# Designing a Minibinder for Lactate Utilization Protein C

A lone glutamate interrupts a hydrophobic strand in lactate utilization protein C from unclassified Elusimicrobiota. That strand lies within the site addressed by a 79-residue minibinder. All structures and effects described here come from computation, not experiment.

Target sequence: MPGASAGMGGSMTSRDLGLVEKLRAAGKEIVTHAPGMTPEERRSVWLRAQASDLYFASPQAVTMDGKLVFLDAYGNRGAAVIYGPRKIVLIAGVNKLSRDEADGLRRARDIAAIANNIRLKKDNPCVKAGRCVDCSSPSRICNAVTLLWKRPLASDIEVLLVNEQLGY

Starting binder: MITKKEALAFAKFVKEYVKERKKQGNPIPFTIYFVLQAKGDDGEVSIITILIKDGEVIVTEEPVDEDVDLLLYALALAN

Predicted structure:
Amino acid sequence: MPGASAGMGGSMTSRDLGLVEKLRAAGKEIVTHAPGMTPEERRSVWLRAQASDLYFASPQAVTMDGKLVFLDAYGNRGAAVIYGPRKIVLIAGVNKLSRDEADGLRRARDIAAIANNIRLKKDNPCVKAGRCVDCSSPSRICNAVTLLWKRPLASDIEVLLVNEQLGY
Amino acid sequence: MITKKEALAFAKFVKEYVKERKKQGNPIPFTIYFVLQAKGDDGEVSIITILIKDGEVIVTEEPVDEDVDLLLYALALAN
């Protein structure tokens, strides 16, 4: 009996890896990258994740008028939330709520990106500056912004907001 | 952790916000689940879900969606 699979993308914190393990233990097949994969293995698994009927991801911001902001180094999550999966379930803590589009982009660049640079131990200028400076660093990880104004019509998108701090 | 009273007050705010957006012809464009872990008067933790869909708001403590409920279950075990 085939089980449904779900793709997952984005930066994988220790909490995200634990979540993947628990979902798999509960019988859900989760298609995502893992530590130690080669670039070619990651590319293959990311394309398969995008083609899955269900996709789990986290935005960097959710605005009060319902816009969604994603910020990627590789773009795999951004591509998947634009097109591919039939159903997308986004999860975010209420800490990611933002007033409007401009505030959401600011949060992604000035809060989420800096925290992720620190987590990944990247020595980029934003860490010292305490804000995004739109750097030209060779180690830059903030390469693609995806902004969803409305639901792209080919996917059902559901946003789960939890009253805890989840991620950056 | 917020109290159940605080969660229900937030639900009231959400209902007014959604109503105002609908009145202005600008309904929220996604299905949104605000999931609130809340402590009742007896100290027992419950899950209150505020579902926004098609300009309507439903407040419930019952399961709402298979995939969402699975993710919530996994998060509770992770946290």
């Amino acid at each position: 009996m085939p089980g449904a699979s779900a793709g997952m993308g984005g930066s994988m914190t220790s909490r995200d890896l634990g979540l993947v393990e628990k979902l798999r233990a509960a019988g859900k097949e989760i298609v995502t990258h893992a530590p130690g994969m080669t670039p070619e293995e990651r590319r293959s698994v990311w394309l398969r994740a995008q083609a899955s009927d269900l996709y789990f991801a986290s935005p960097q911001a959710v605005t009060m008028d319902g816009k969604l902001v994603f910020l990627d180094a590789y773009g795999n999550r951004g591509a998947a939330v634009i097109y591919g999966p039939r159903k997308i379930v986004l999860i975010a803590g209420v800490n990611k709520l933002s007033r409007d589009e401009a505030d959401g982009l600011r949060r992604a660049r000035d809060i989420a990106a800096i925290a992720n640079n620190i987590r990944l131990k990247k020595d980029n200028p934003c860490v010292k500056a305490g804000r995004c400076v739109d750097c030209s660093s060779p180690s830059r990880i903030c390469n693609a912004v995806t902004l969803l104004w409305k639901r792209p019509l080919a996917s059902d998108i559901e946003v789960l907001l939890v009253n805890e701090q989840l991620g950056y | 952790m917020i109290t159940k009273k605080e969660a229900l007050a937030f639900a009231k705010f959400v209902k007014e916000y959604v109503k105002e957006r609908k009145k202005q012809g600008n309904p929220i464009p996604f299905t949104i689940y605000f999931v609130l872990q809340a402590k009742g008067d007896d100290g027992e933790v419950s899950i209150i879900t505020i579902l926004i869909k098609d300009g309507e708001v439903i407040v419930t403590e019952e399961p709402v969606d298979e995939d969402v409920d699975l993710l919530l279950y996994a998060l509770a075990l992770a946290n």

In the starting model, the binder's first strand pairs with target Val159, Leu161 and Asn163 and packs against the glutamate, Glu158. Its first helix meets target Met64 and Asp65, while its second covers target Leu19, Leu23 and Ile91. Each step mutates the parent sequence, the best binder so far, which stays unchanged unless a mutation is carried forward.

## Step 1: Pro29Lys/Leu75Asp

Think of Pro29Lys/Leu75Asp as a large downgrade to predicted binding. Binder Pro29 rests on target Gly66 and Lys150, and binder Leu75 on target Leu19 and Ile91, but the variant cannot be placed reliably. Lysine beside lysine, or a carboxylate among hydrocarbons, could each be responsible.

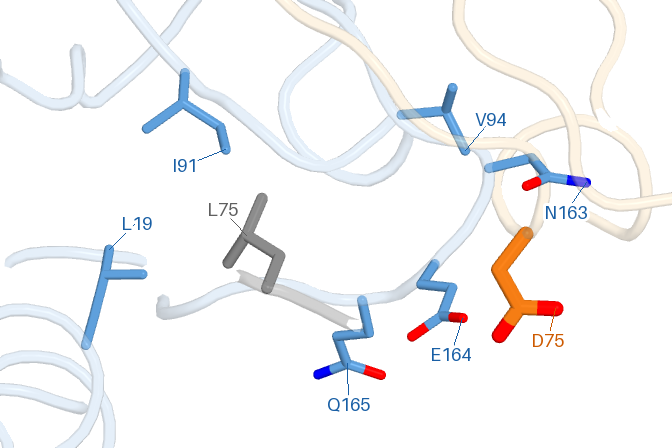
Leu75Asp, overlaid on the earlier pose, near target Leu19 and Ile91, with the old side chain gray, the new orange and target residues blue. The close-ups each come from a single predicted structure, whose polar contacts are dashed; the text counts only contacts that most of the models share.

## Step 2: Phe30Val

The Phe30Val variant is predicted to bind far better. In the binder's loop, phenylalanine touches target Gly66, Leu68, Lys150, Arg151, Ile157 and Val159; valine retains only Arg151 and Ile157. However, binder Thr31 gains a backbone hydrogen bond with target Ile157, and binder Phe13 and Phe34 reach target Met64 and Leu97, respectively. The smaller side chain may let the strand settle more closely. This variant becomes the parent sequence.

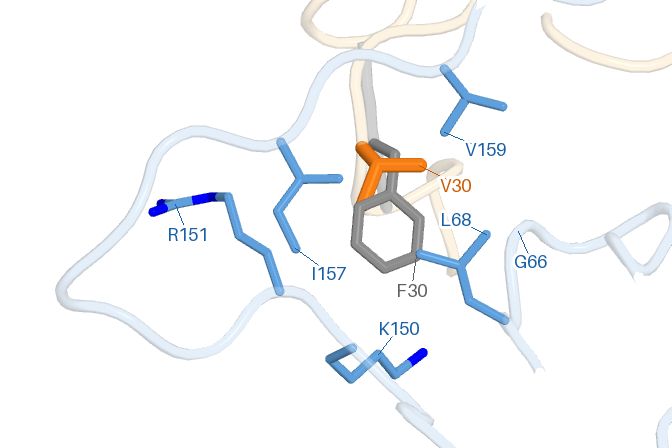
Phe30Val with target Lys150, Arg151, Ile157 and Val159.

## Step 3: Ala78Val

Ala78Val leaves predicted affinity essentially as it is. At the end of the binder's second helix, alanine only grazes target Lys22, and valine finds no lasting partner.

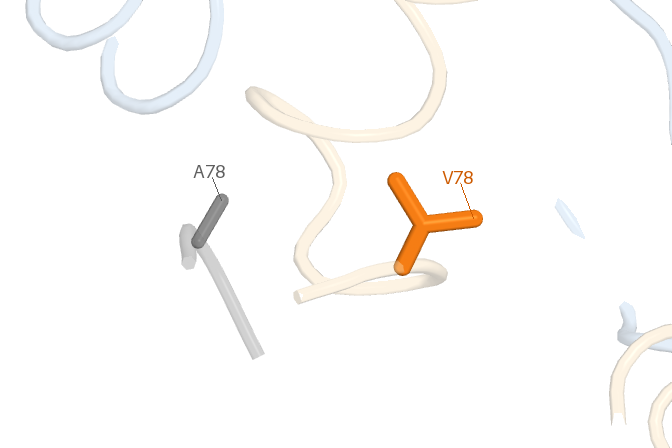
Ala78Val, with the old binder overlaid on the new pose and no target residue near enough to draw.

## Step 4: Tyr17Phe

Tyr17Phe probably makes no real difference to modelled affinity. Removing the hydroxyl from this first-helix residue costs a hydrogen bond to the backbone of target Met64, but the ring still packs there. The hydroxyl appears dispensable.

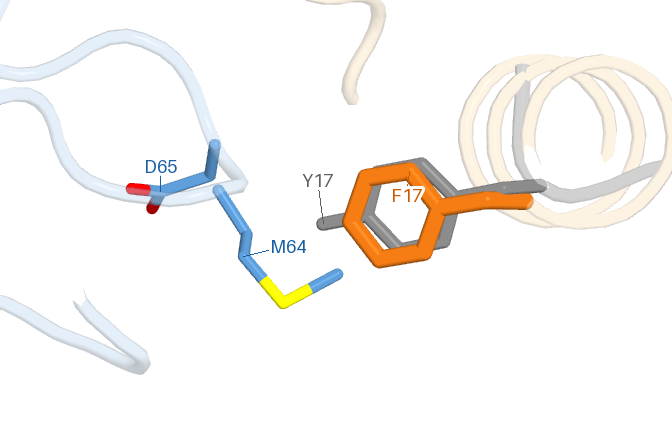
Tyr17Phe beside target Met64 and Asp65.

## Step 5: Leu71Ile/Leu72Val

Leu71Ile/Leu72Val makes predicted binding much weaker. The binder's leucines cover target Leu19, Phe56, Ile91 and Leu160. Their replacements lie against target Val159 and Leu161 in a different pose. Both are β-branched and less suited to a helix, which may explain the rearrangement.

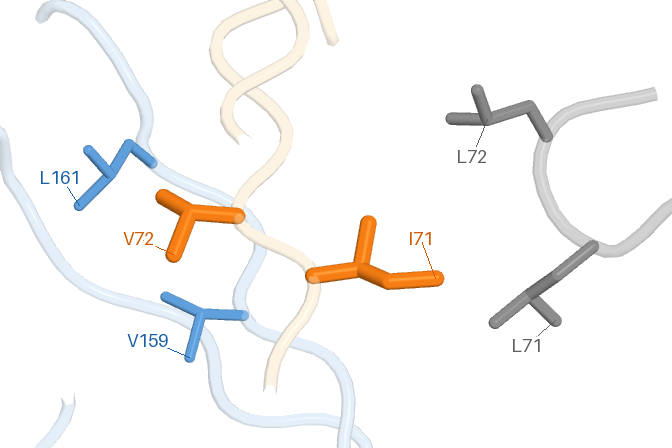
Leu71Ile/Leu72Val near target Val159 and Leu161, with the old binder overlaid on the new pose.

## Step 6: Tyr17Phe/Tyr33His

Tyr17Phe/Tyr33His amounts to a large upgrade in predicted binding. On the binder's first strand, Tyr33 packs against target Glu158; histidine hydrogen-bonds to it, keeping the backbone pairing and the contact with target Leu160. The pose shifts, and binder Phe17 adds contact with target Asp65. Binder Arg21 forms a salt bridge with that aspartate, and binder Asp69 with target Lys22. Binder Asp65 loses both its bridge to target Lys87 and its unfavorable proximity to target Glu158.

Because Tyr17Phe alone is neutral, histidine is the likely source of the gain, though the two may cooperate. Both mutations enter the parent sequence.

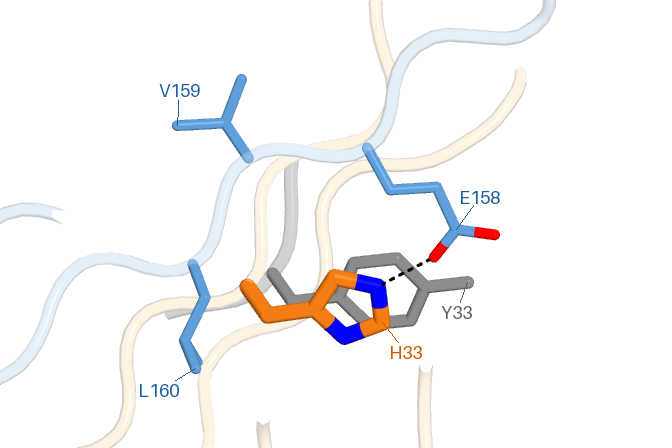
Tyr33His with target Glu158, Val159 and Leu160.

## Step 7: Gln37Pro

The Gln37Pro variant is expected to bind far worse. Binder Gln37 makes a backbone hydrogen bond to target Asn163, whereas proline holds no contact. Lacking an amide hydrogen, proline suits strands poorly and plausibly disrupts this one. The pose shifts, breaking the salt bridge from binder Arg21.

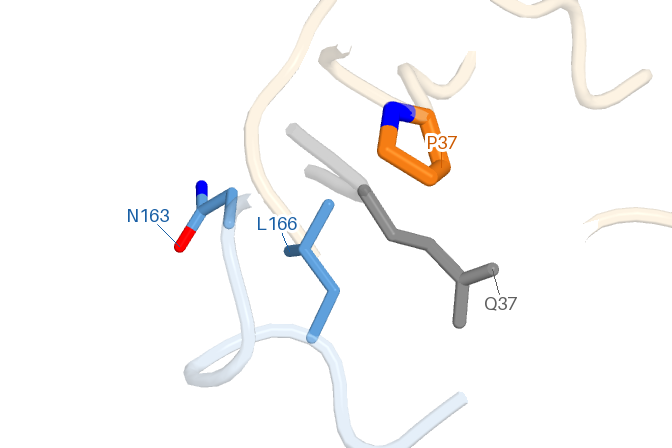
Gln37Pro near target Asn163 and Leu166.

## Step 8: Ile32Gln/Leu36Asn

Ile32Gln/Leu36Asn sharply weakens predicted affinity. Binder position 32 still touches target Val159, and Asn36 adds a hydrogen bond to target Asn163, although binder Gln37 loses its own. Replacing two hydrophobic strand residues with amides may cost more in packing than the new bond returns.

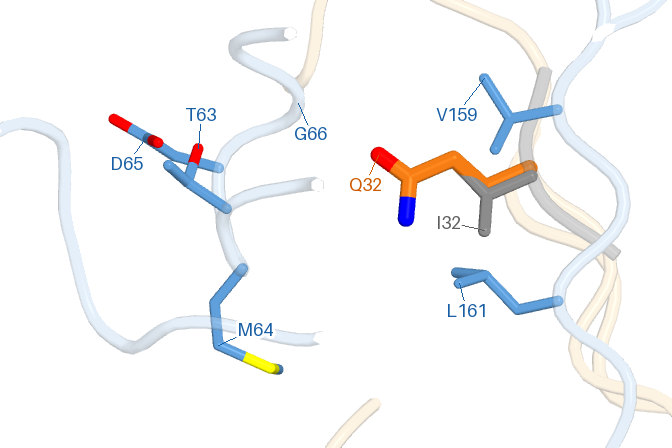
Ile32Gln near target Met64, Val159 and Leu161.

## Step 9: Ile58Thr/Ala78Val

Ile58Thr/Ala78Val probably brings no real change in computed affinity. Position 58, on the binder's third strand, has no persistent target contact either way. Unlike the loosely touching alanine, Val78 packs against target Val89, Glu158 and Leu160 and makes a backbone hydrogen bond to target Lys87. These contacts yield no evident net benefit.

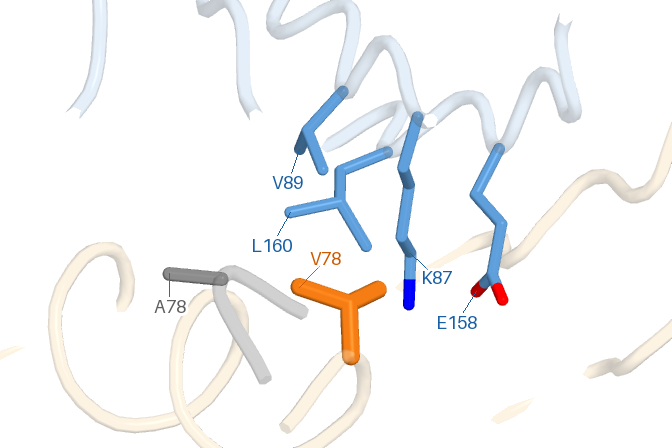
Ala78Val near target Lys87, Val89, Glu158 and Leu160, with the old binder overlaid on the new pose.

## Step 10: Ile2Ala/His33Leu

Ile2Ala/His33Leu makes modelled binding much weaker. Binder position 2 only brushes target Asn163, before and after. Leucine cannot reproduce histidine's hydrogen bond to target Glu158, and in the new pose position 33 also loses its backbone pairing. His33Leu is thus the likelier cause, though it is not tested alone.

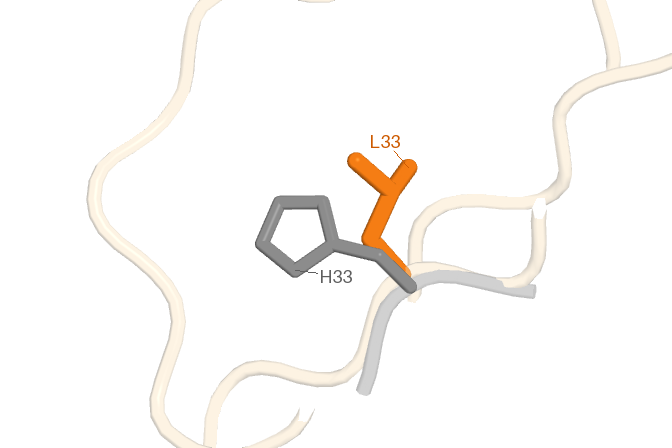
His33Leu, with the old binder overlaid on the new pose and no target residue within drawing range.

## Step 11: Arg21His

Arg21His counts as a downgrade to predicted binding. The binder's arginine forms a salt bridge with target Asp65, despite lying near the positive target Lys150. Histidine, shorter and mostly uncharged, scarcely reaches the aspartate, and the pose shifts. The lost bridge seems to outweigh any relief from repulsion.

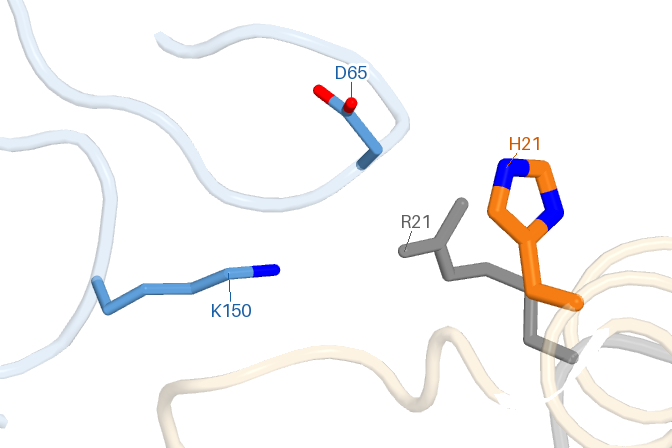
Arg21His with target Asp65 and Lys150.

## Step 12: Leu75Met

The Leu75Met variant is predicted to bind about as well as the parent sequence. The binder's leucine touches target Leu23, and methionine also reaches target Leu19 and Ile91. This greasy patch apparently accepts either side chain.

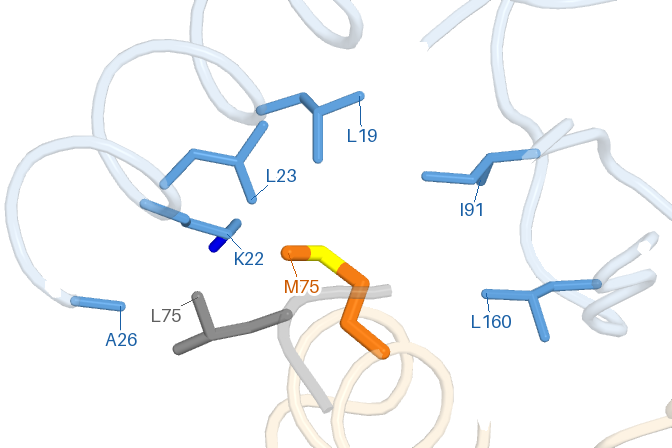
Leu75Met among target Leu19, Leu23 and Ile91.

## Step 13: Arg21His/Leu70Val

Arg21His/Leu70Val greatly reduces computed affinity. Binder His21 touches target Asp65 without a salt bridge. Binder Leu70 packs on target Val162 and Glu164, whereas valine merely skims target Glu158 in a shifted pose. The decline exceeds that of Arg21His alone, suggesting that the shorter helix residue adds a penalty.

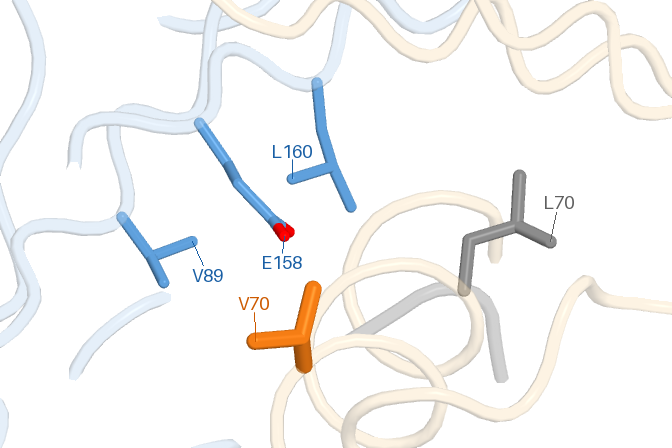
Leu70Val near target Val89, Glu158 and Leu160, with the old binder overlaid on the new pose.

## Step 14: Phe17Trp/Ala78Lys

Phe17Trp/Ala78Lys probably brings a large loss in modelled affinity. Binder Trp17 keeps contact with target Met64 but not Asp65, and Lys78 loses alanine's faint contacts. The pose shifts and binder Arg21 loses its salt bridge. The bulkier ring may displace the first helix, but the two effects cannot be separated.

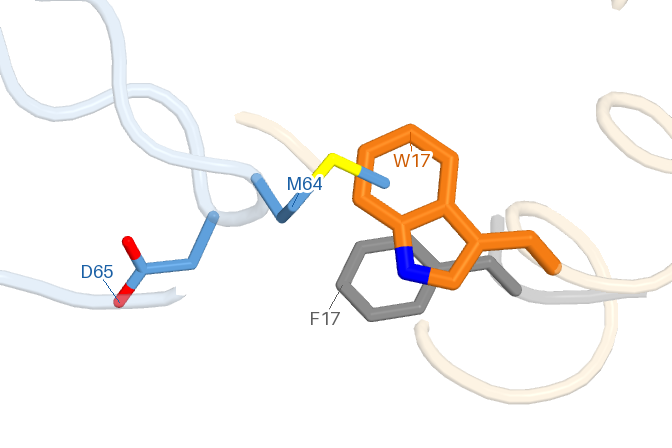
Phe17Trp beside target Met64 and Asp65.

## Step 15: Pro29Asp/Leu71Val

Pro29Asp/Leu71Val makes predicted binding weaker. Binder Asp29 keeps proline's contact with target Lys150 and adds hydrogen bonds to target Arg151. Binder position 71 moves from target Lys22 to Phe56, Ile91 and Leu160. These contacts do not explain the decline, but the accompanying shift in pose may, since binder Asp69 loses its salt bridge to target Lys22.

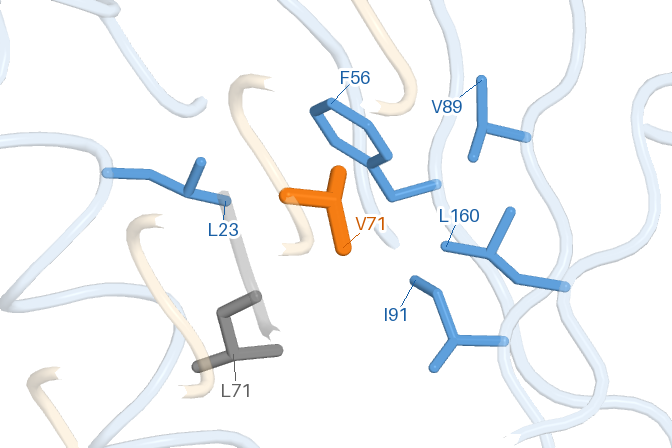
Leu71Val near target Phe56, Ile91 and Leu160, with the old binder overlaid on the new pose.

## The Resulting Design

The best design comes from step 6 and carries Tyr17Phe/Phe30Val/Tyr33His. Its interface is modelled with confidence, and it is predicted to bind far better than the starting binder.

Final binder: MITKKEALAFAKFVKEFVKERKKQGNPIPVTIHFVLQAKGDDGEVSIITILIKDGEVIVTEEPVDEDVDLLLYALALAN

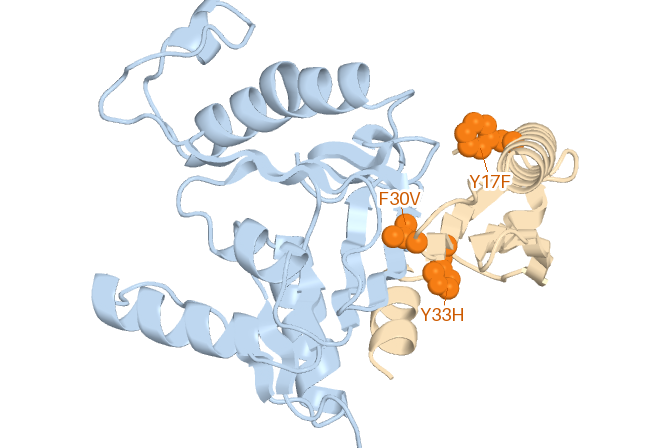
The final complex, with the target pale blue, the binder pale orange and the mutated side chains as orange spheres.

## What the Target Wants

The predictions favor a binder strand paired along target Ile157 to Asn163, entered through a compact valine at binder position 30 and with histidine at 33 facing target Glu158. Binder positions 32 and 36 appear best left hydrophobic, and 37 free of proline.

In the binder's first helix, the models favor arginine at 21 for target Asp65 and accept phenylalanine or tyrosine at 17 against target Met64. Around the second, they favor leucines at 70 to 72, leucine or methionine at 75, and alanine or valine at 78.

Judging from combined mutations, β-branched residues at binder positions 70 to 72, aspartate at 75, leucine at 33 and tryptophan at 17 are best avoided. Extra contacts alone do not ensure stronger predicted binding, particularly when they come at the expense of strand pairing or the flanking salt bridges.